# Side-chain changes in a minibinder against a thioredoxin family protein

The target is a thioredoxin family protein from Pseudomonadota.

Target sequence: MSKIRTITGENFPKAVTERDGVTVVRFWAEWCAPCRRLEPLYKEIAGELGDRVAFGDVNIDAAPDVAGSLGVRSIPTIIIFKDGKPVDGLVGLAAKSQYTAKIESFL

Starting binder sequence: SEEKWEKLFKEAIEKGESAEEFFVKFKENGGSLEEFYKFLVKAYREYKGKDDELIEKIHEYISKAFKLRAEEKEALQ

Backbone model:
């Protein structure tokens, strides 16, 4: 299973904006019940696509500047980056196939 | 200050106030949006596992506060 990287303001450039290819970042918080429901789906997707896609997590309470700078207004949210630039995303909890289809469209 | 926030919070819960109504009162009593968010997260942690109905209301308040905080940061950029 591919490792999901913990992303903060400190490592965000290296983990996301300076990285070529497709990177997916999930935004979550402890108080967010739908975020906890997304977590096992996210882990499955990361395991299935991890050889082709980098995956990360941002805890919005531990790294509040990251979420703010990306305009994240609700959680859970994923943002898909291509070559360090945001190209798409998905707000709210959705079916696993919706995440996978959206991510694969950028490979 | 914490005692004042707790009183306003209990009144908001008792009256069934919306997150916006409660935030207006919080501001009128000298609270900032950042203080509002942090207070609510602390309340979530205090009551998690103890009162499911209250936790649902706290989650509604936190979600609105988070959105407002994100909008404020966008406006400053």

Nothing here is measured: every structure and binding outcome is a prediction.

## The surface from target W31 to R73

Step 1. If Y37I and R45M are made, the binder is predicted to bind far worse than its parent, the best design so far, which here is the starting sequence. On the parent's helix 3, Y37 lies against target W31 and D61 and hydrogen-bonds to both, while R45 forms a salt bridge with target E30. Isoleucine has no ring or hydroxyl, and methionine has no charge. The variant cannot be placed reliably on the target, and either loss could be responsible. Both changes are dropped.

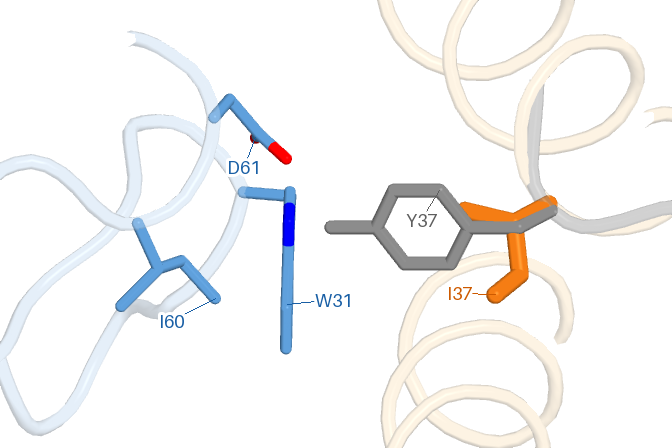
Binder Y37I laid onto the parent's pose near target W31, I60 and D61, with the old side chain gray, the new one orange and target residues blue. In every panel, a dashed line is a polar contact in that particular model; the text follows the consensus of the predictions, so the two can differ.

Step 2. For the F66D variant, we'd expect binding to be much weaker than the parent's. Binder F66, on helix 4, nestles among target W31, I60, V72, R73, S74 and I75. With aspartate there, no convincing complex emerges. A short, charged side chain probably leaves this largely nonpolar site unfilled and is costly to remove from water. F66 stays.

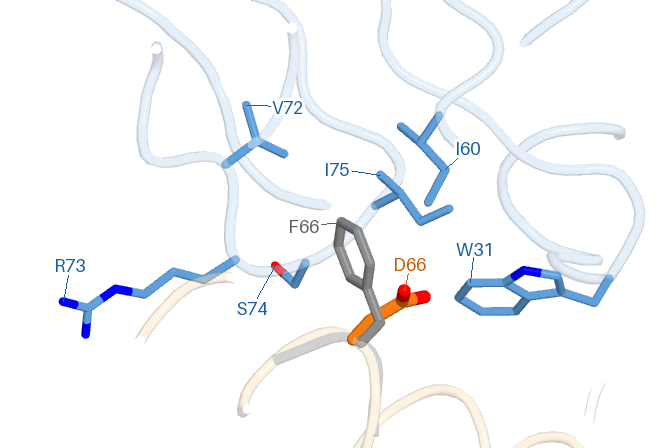
Binder F66D laid onto the parent's pose, with target W31, I60 and V72 through I75.

Step 3. Computed for R45Y with E74W: far weaker binding to the target. The parent has salt bridges from binder R45 to target E30 and from binder E74, on helix 4, to target R73. Neutral aromatic rings can make neither, and the variant's position is uncertain. Lost charge pairing and added bulk are both plausible causes, at either site. The parent stands.

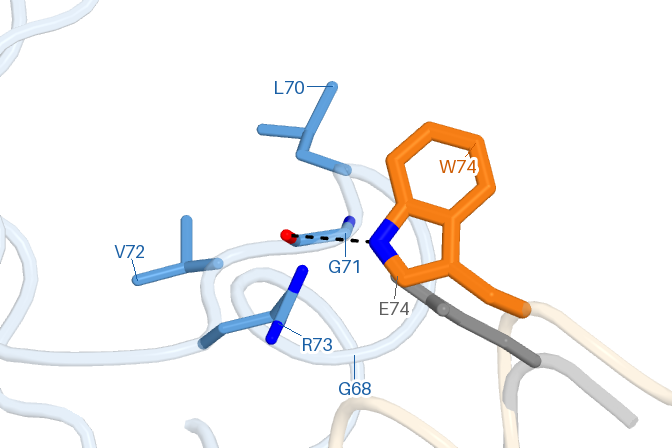
Binder E74W with target G68, L70, G71, V72 and R73.

## Helix 1 and the contacts around target E30 and W31

Step 4. If K4R is made, the binder is expected to bind about equally well. Binder position 4 is on helix 1, where neither lysine nor arginine keeps up a contact with the target. The swap also preserves the charge, so there is little for the interface to respond to. It is not carried forward.

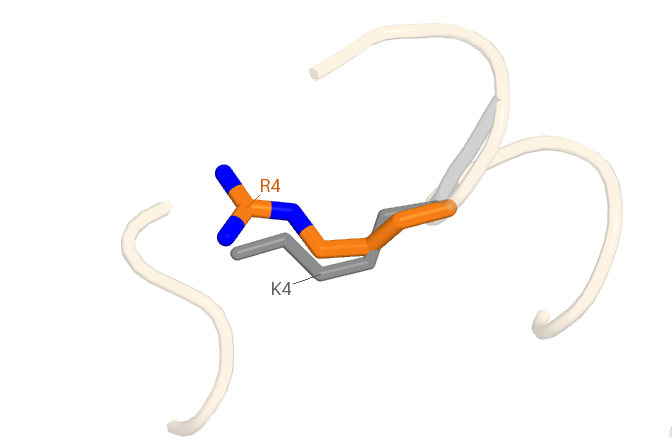
Binder K4R, with no target residue near enough to draw.

Step 5. For the variant with Y44F and K67R, we'd expect binding on par with the parent's. On binder helix 3, F44 rests against target E30 and W31 just as Y44 does, suggesting that this hydroxyl adds little. On helix 4, binder K67 only grazes target R73, and arginine puts a positive charge close to that positive side chain without an evident net penalty. Neither change is kept.

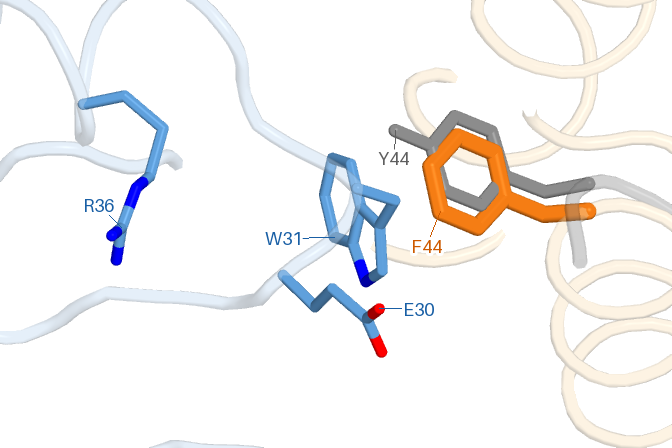
Binder Y44F with target E30, W31 and R36.

Step 6. Computed for Y44H with H59E: tighter binding to the target. Binder H59, on helix 4, lies against target W31 and C32. Glutamate gives up C32, stays against W31 and adds a salt bridge to target R36. Meanwhile, binder position 44 keeps its contact with target W31 but leaves E30, and the bridge from binder R45 to target E30 is lost.

The new charge pair is an appealing explanation, since arginine suits an acidic partner better than a mostly neutral histidine. However, the changes arrive together, so neither can take the credit alone. Both go into the new parent.

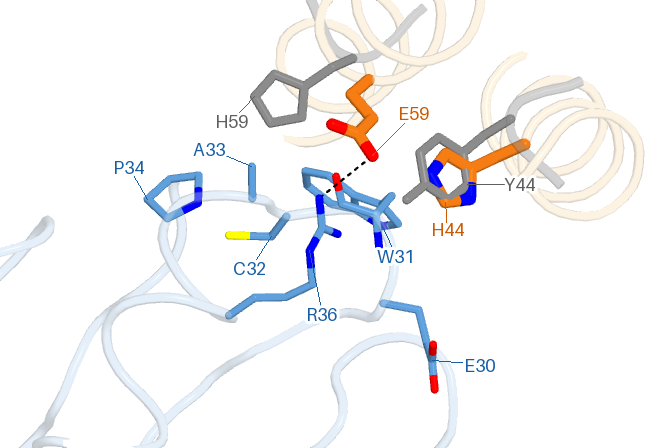
Binder H59E and Y44H with target E30, W31, C32, A33, P34 and R36.

Step 7. If I62A is made, the binder is predicted to bind better. On binder helix 4, alanine still touches target W31 as isoleucine does. The gains appear on helix 3, where binder V41 now meets target D61 and binder H44 meets target E30. A likely reading is that the branched isoleucine holds the surfaces slightly apart, while a methyl group lets them settle together. A62 is carried forward.

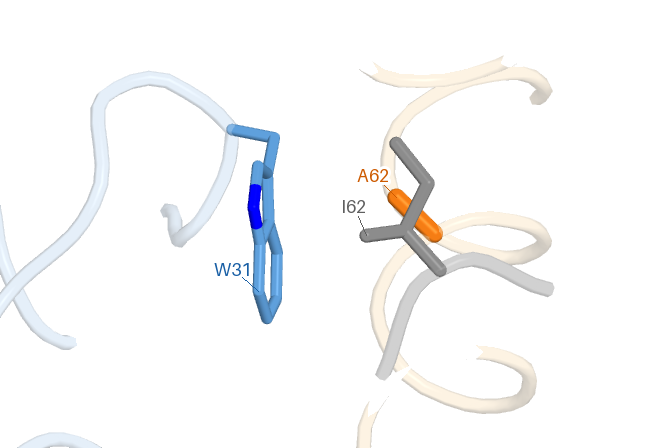
Binder I62A beside target W31.

## Charged edges and packing against target W31

Step 8. With K67E and K73R, we'd expect binding to match the parent's, more or less. Both sit on binder helix 4. Position 67 only brushes target R73 whichever charge it carries, and position 73 goes from no lasting contact to a faint one with target G68. Such glancing contacts probably contribute little, and the parent is retained.

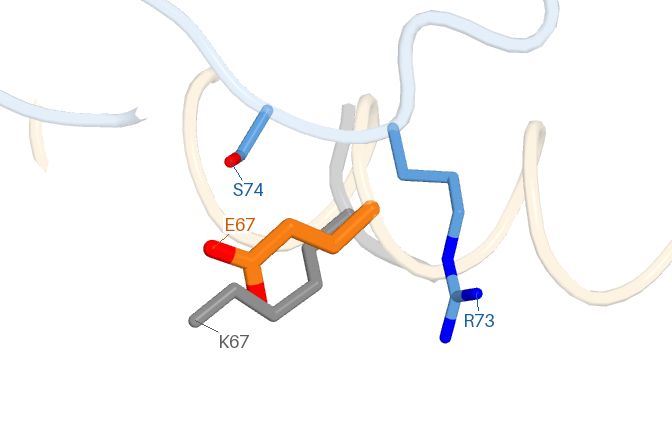
Binder K67E with target R73 and S74.

Step 9. Computed for Y37F with A62L: much weaker binding. Binder F37 still leans on target W31, but it lacks tyrosine's hydrogen bonds to target W31 and D61 and no longer rests on D61. Binder L62 touches W31 as alanine does, yet binder V41, H44 and S63 lose their contacts with target D61, E30 and W31, respectively. The missing hydroxyl and the extra bulk may both hurt, in unknown proportions. Neither is kept.

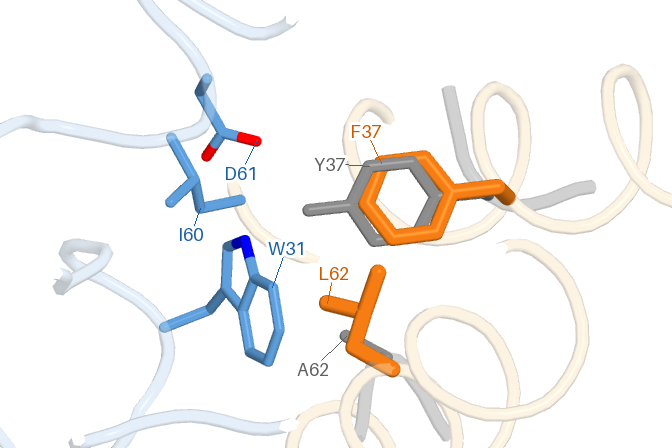
Binder Y37F and A62L with target W31, I60 and D61.

Step 10. If K48R and K67E are made, predicted binding stays about the same. Binder K48, in the loop after helix 3, forms a salt bridge with target E30, and arginine preserves it. Binder E67 skims target R73 and S74, where lysine skims only R73. The interface chemistry is nearly unchanged, and the parent stays.

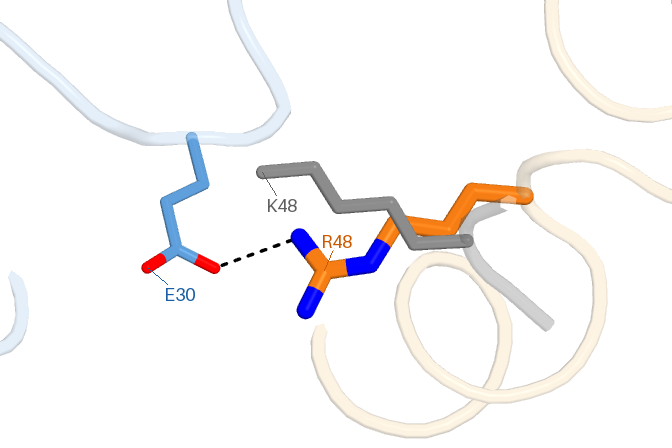
Binder K48R beside target E30.

Step 11. For K48M with A62I, we'd expect weaker binding than the parent's. Binder M48 cannot keep the salt bridge to target E30 and makes only a slight contact with target R36. Binder I62 still meets target W31, but binder V41, H44 and S63 lose the same contacts as in step 9. This fits the preference for a small residue seen in step 7, although the lost charge may contribute too. Both changes are discarded.

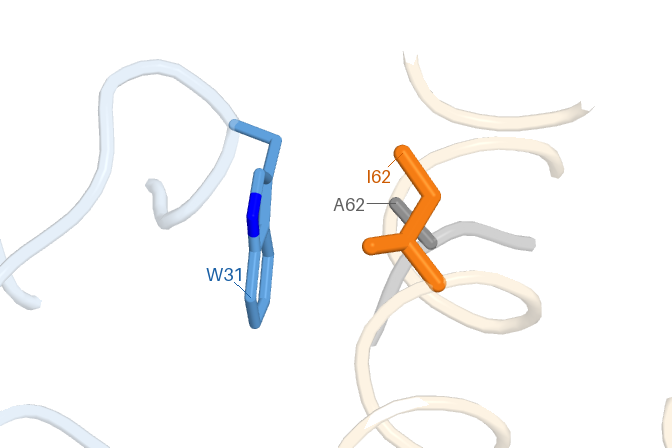
Binder A62I beside target W31.

Step 12. Computed for Y37M with R45F: far weaker binding, in a different pose. In the parent, binder Y37 is hydrogen-bonded to target W31 and D61, and binder R45 just reaches D61. In the variant, M37 lies on target P86, and F45 on target G9, F12 and S69. These new contacts probably reflect a binder that has lost its hold on the original site and found other places for its nonpolar groups. The parent stands.

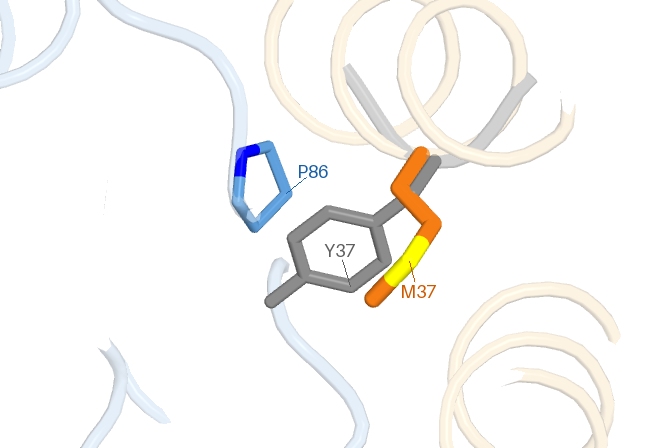
Binder Y37M near target P86, with the old binder laid onto the new pose.

## Along helix 4 and the preceding loop

Step 13. If A62E and A70Q are made, the binder is predicted to bind far worse. In the parent, binder A62 sits against target W31 and binder A70 against target R73. The variant has no trustworthy placement, so its contacts cannot be read. Crowding a charged glutamate against the tryptophan ring is a plausible problem, but glutamine may also be too large for its site. Both alanines stay.

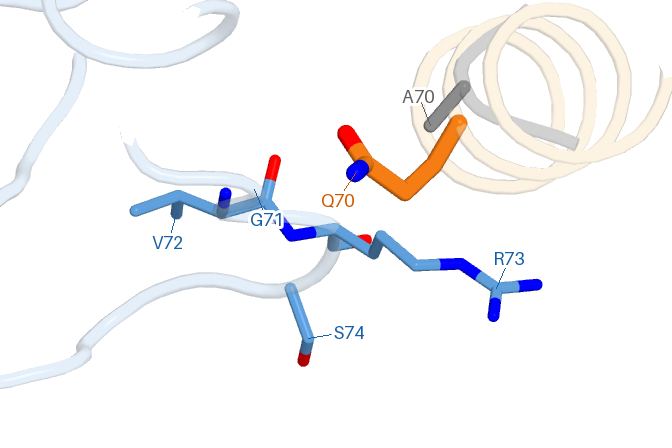
Binder A70Q laid onto the parent's pose, with target G71, V72, R73 and S74.

Step 14. For K67E alone, we'd expect binding on par with the parent's. An acid near target R73 might seem favorable, but binder E67, like lysine, makes only marginal contact and forms no salt bridge. In agreement with steps 8 and 10, an opposite charge in the neighborhood appears not to be enough. K67 stays.

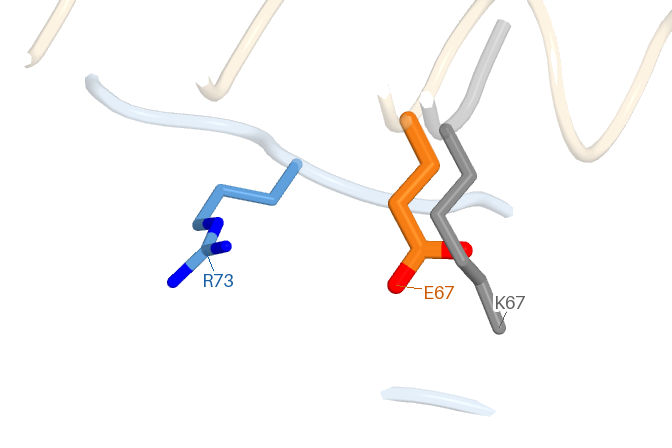
Binder K67E beside target R73.

Step 15. Computed for R69L with L76N: tighter binding to the target. Neither of these binder helix 4 positions holds a contact with the target, before or after. Elsewhere, binder F66 gains a contact with target V72, while target E30 loses its contact with binder H44 and its salt bridge with binder K48. The contacts do not explain the gain, though an indirect effect on how the helix sits is possible. Both changes enter the parent.

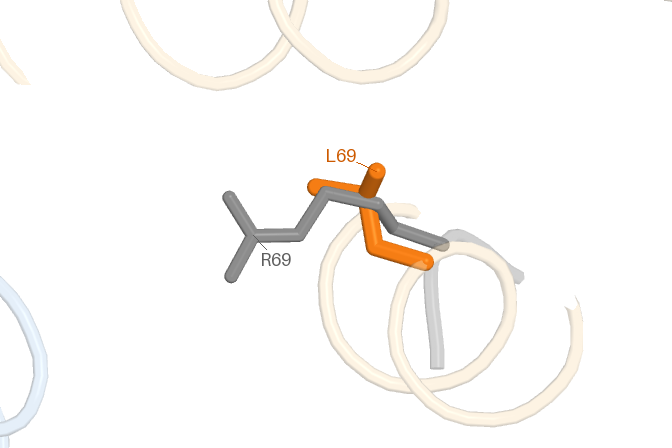
Binder R69L, with no target residue within drawing distance.

Step 16. If E59D is made, the binder is expected to bind worse. Binder D59 keeps the negative charge and the contact with target W31, but the salt bridge to target R36 disappears. Aspartate is one methylene shorter than glutamate and probably cannot span the gap. Binder H44 regains contact with target E30 and hydrogen-bonds to its backbone, apparently without making up the difference. E59 stays.

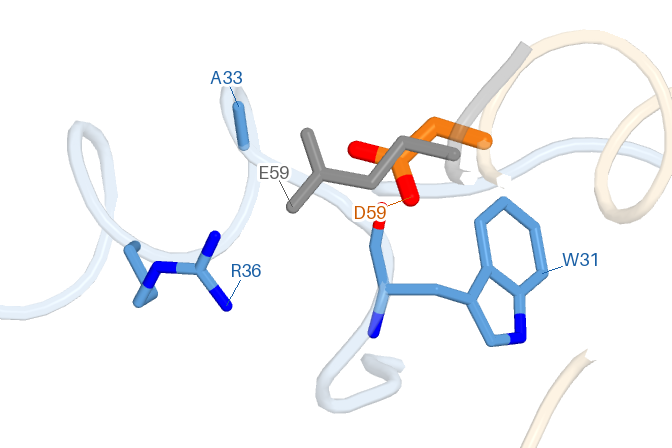
Binder E59D with target W31, A33 and R36.

Step 17. For K48R with F66Y, we'd expect weaker binding than the parent's. Binder R48 forms a salt bridge to target E30, which K48 no longer makes. Binder Y66 keeps phenylalanine's contacts with target W31, I60 and R73, but trades its packing against target V72 and S74 for a hydrogen bond to the V72 backbone. The hydroxyl may shift the ring out of a snug fit. Since K48R is tolerated in step 10, on an earlier parent, F66Y is the likelier cause, but it is not tested alone. Neither change is kept.

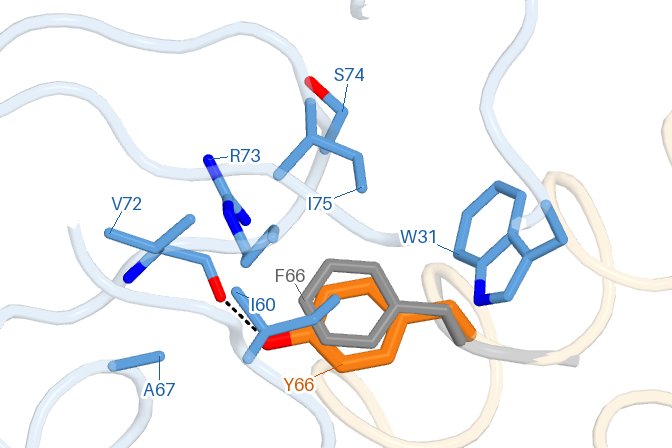
Binder F66Y with target W31, I60, A67 and V72 through I75.

## The whole interface

The best design comes from step 15 and carries Y44H, H59E, I62A, R69L and L76N. It is predicted to bind far better than the starting design, and its interface is modelled with confidence.

Final binder sequence: SEEKWEKLFKEAIEKGESAEEFFVKFKENGGSLEEFYKFLVKAHREYKGKDDELIEKIEEYASKAFKLLAEEKEANQ

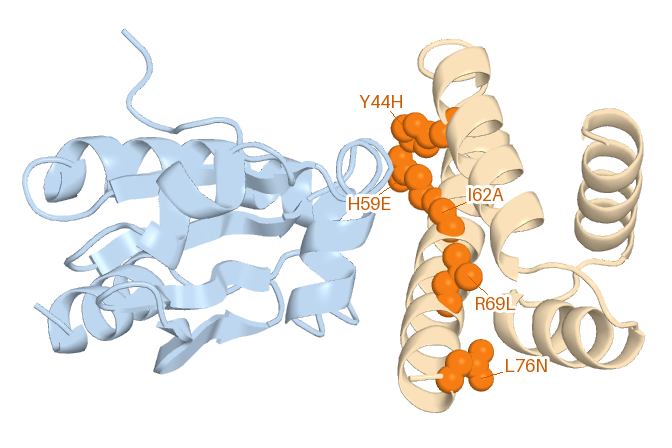
The final complex, with the target pale blue, the binder pale orange and the side chains that differ from the start as orange spheres.

The predictions favor a binder that closely surrounds target W31, here with Y37, H44, E59, A62, S63 and F66. At binder position 37 they favor tyrosine, which both packs and hydrogen-bonds with target W31 and D61, although it is only ever replaced alongside another change. At position 66 they favor phenylalanine's nonpolar ring among target W31, I60 and V72. At position 62 they favor a small alanine, which seems to let neighboring contacts form, such as binder V41 with target D61.

Around this center, the predictions favor complementary charges long enough to reach their partners: binder E59 with target R36, binder R45 with target E30, and binder E71 and E74 with target R73. The final design does without a salt bridge from binder K48, and the charge at binder position 67 matters little.

In the binder, the predictions argue against replacing Y37, putting aspartate or probably even tyrosine at position 66, enlarging A62, shortening E59, or exchanging both R45 and E74 for aromatic residues.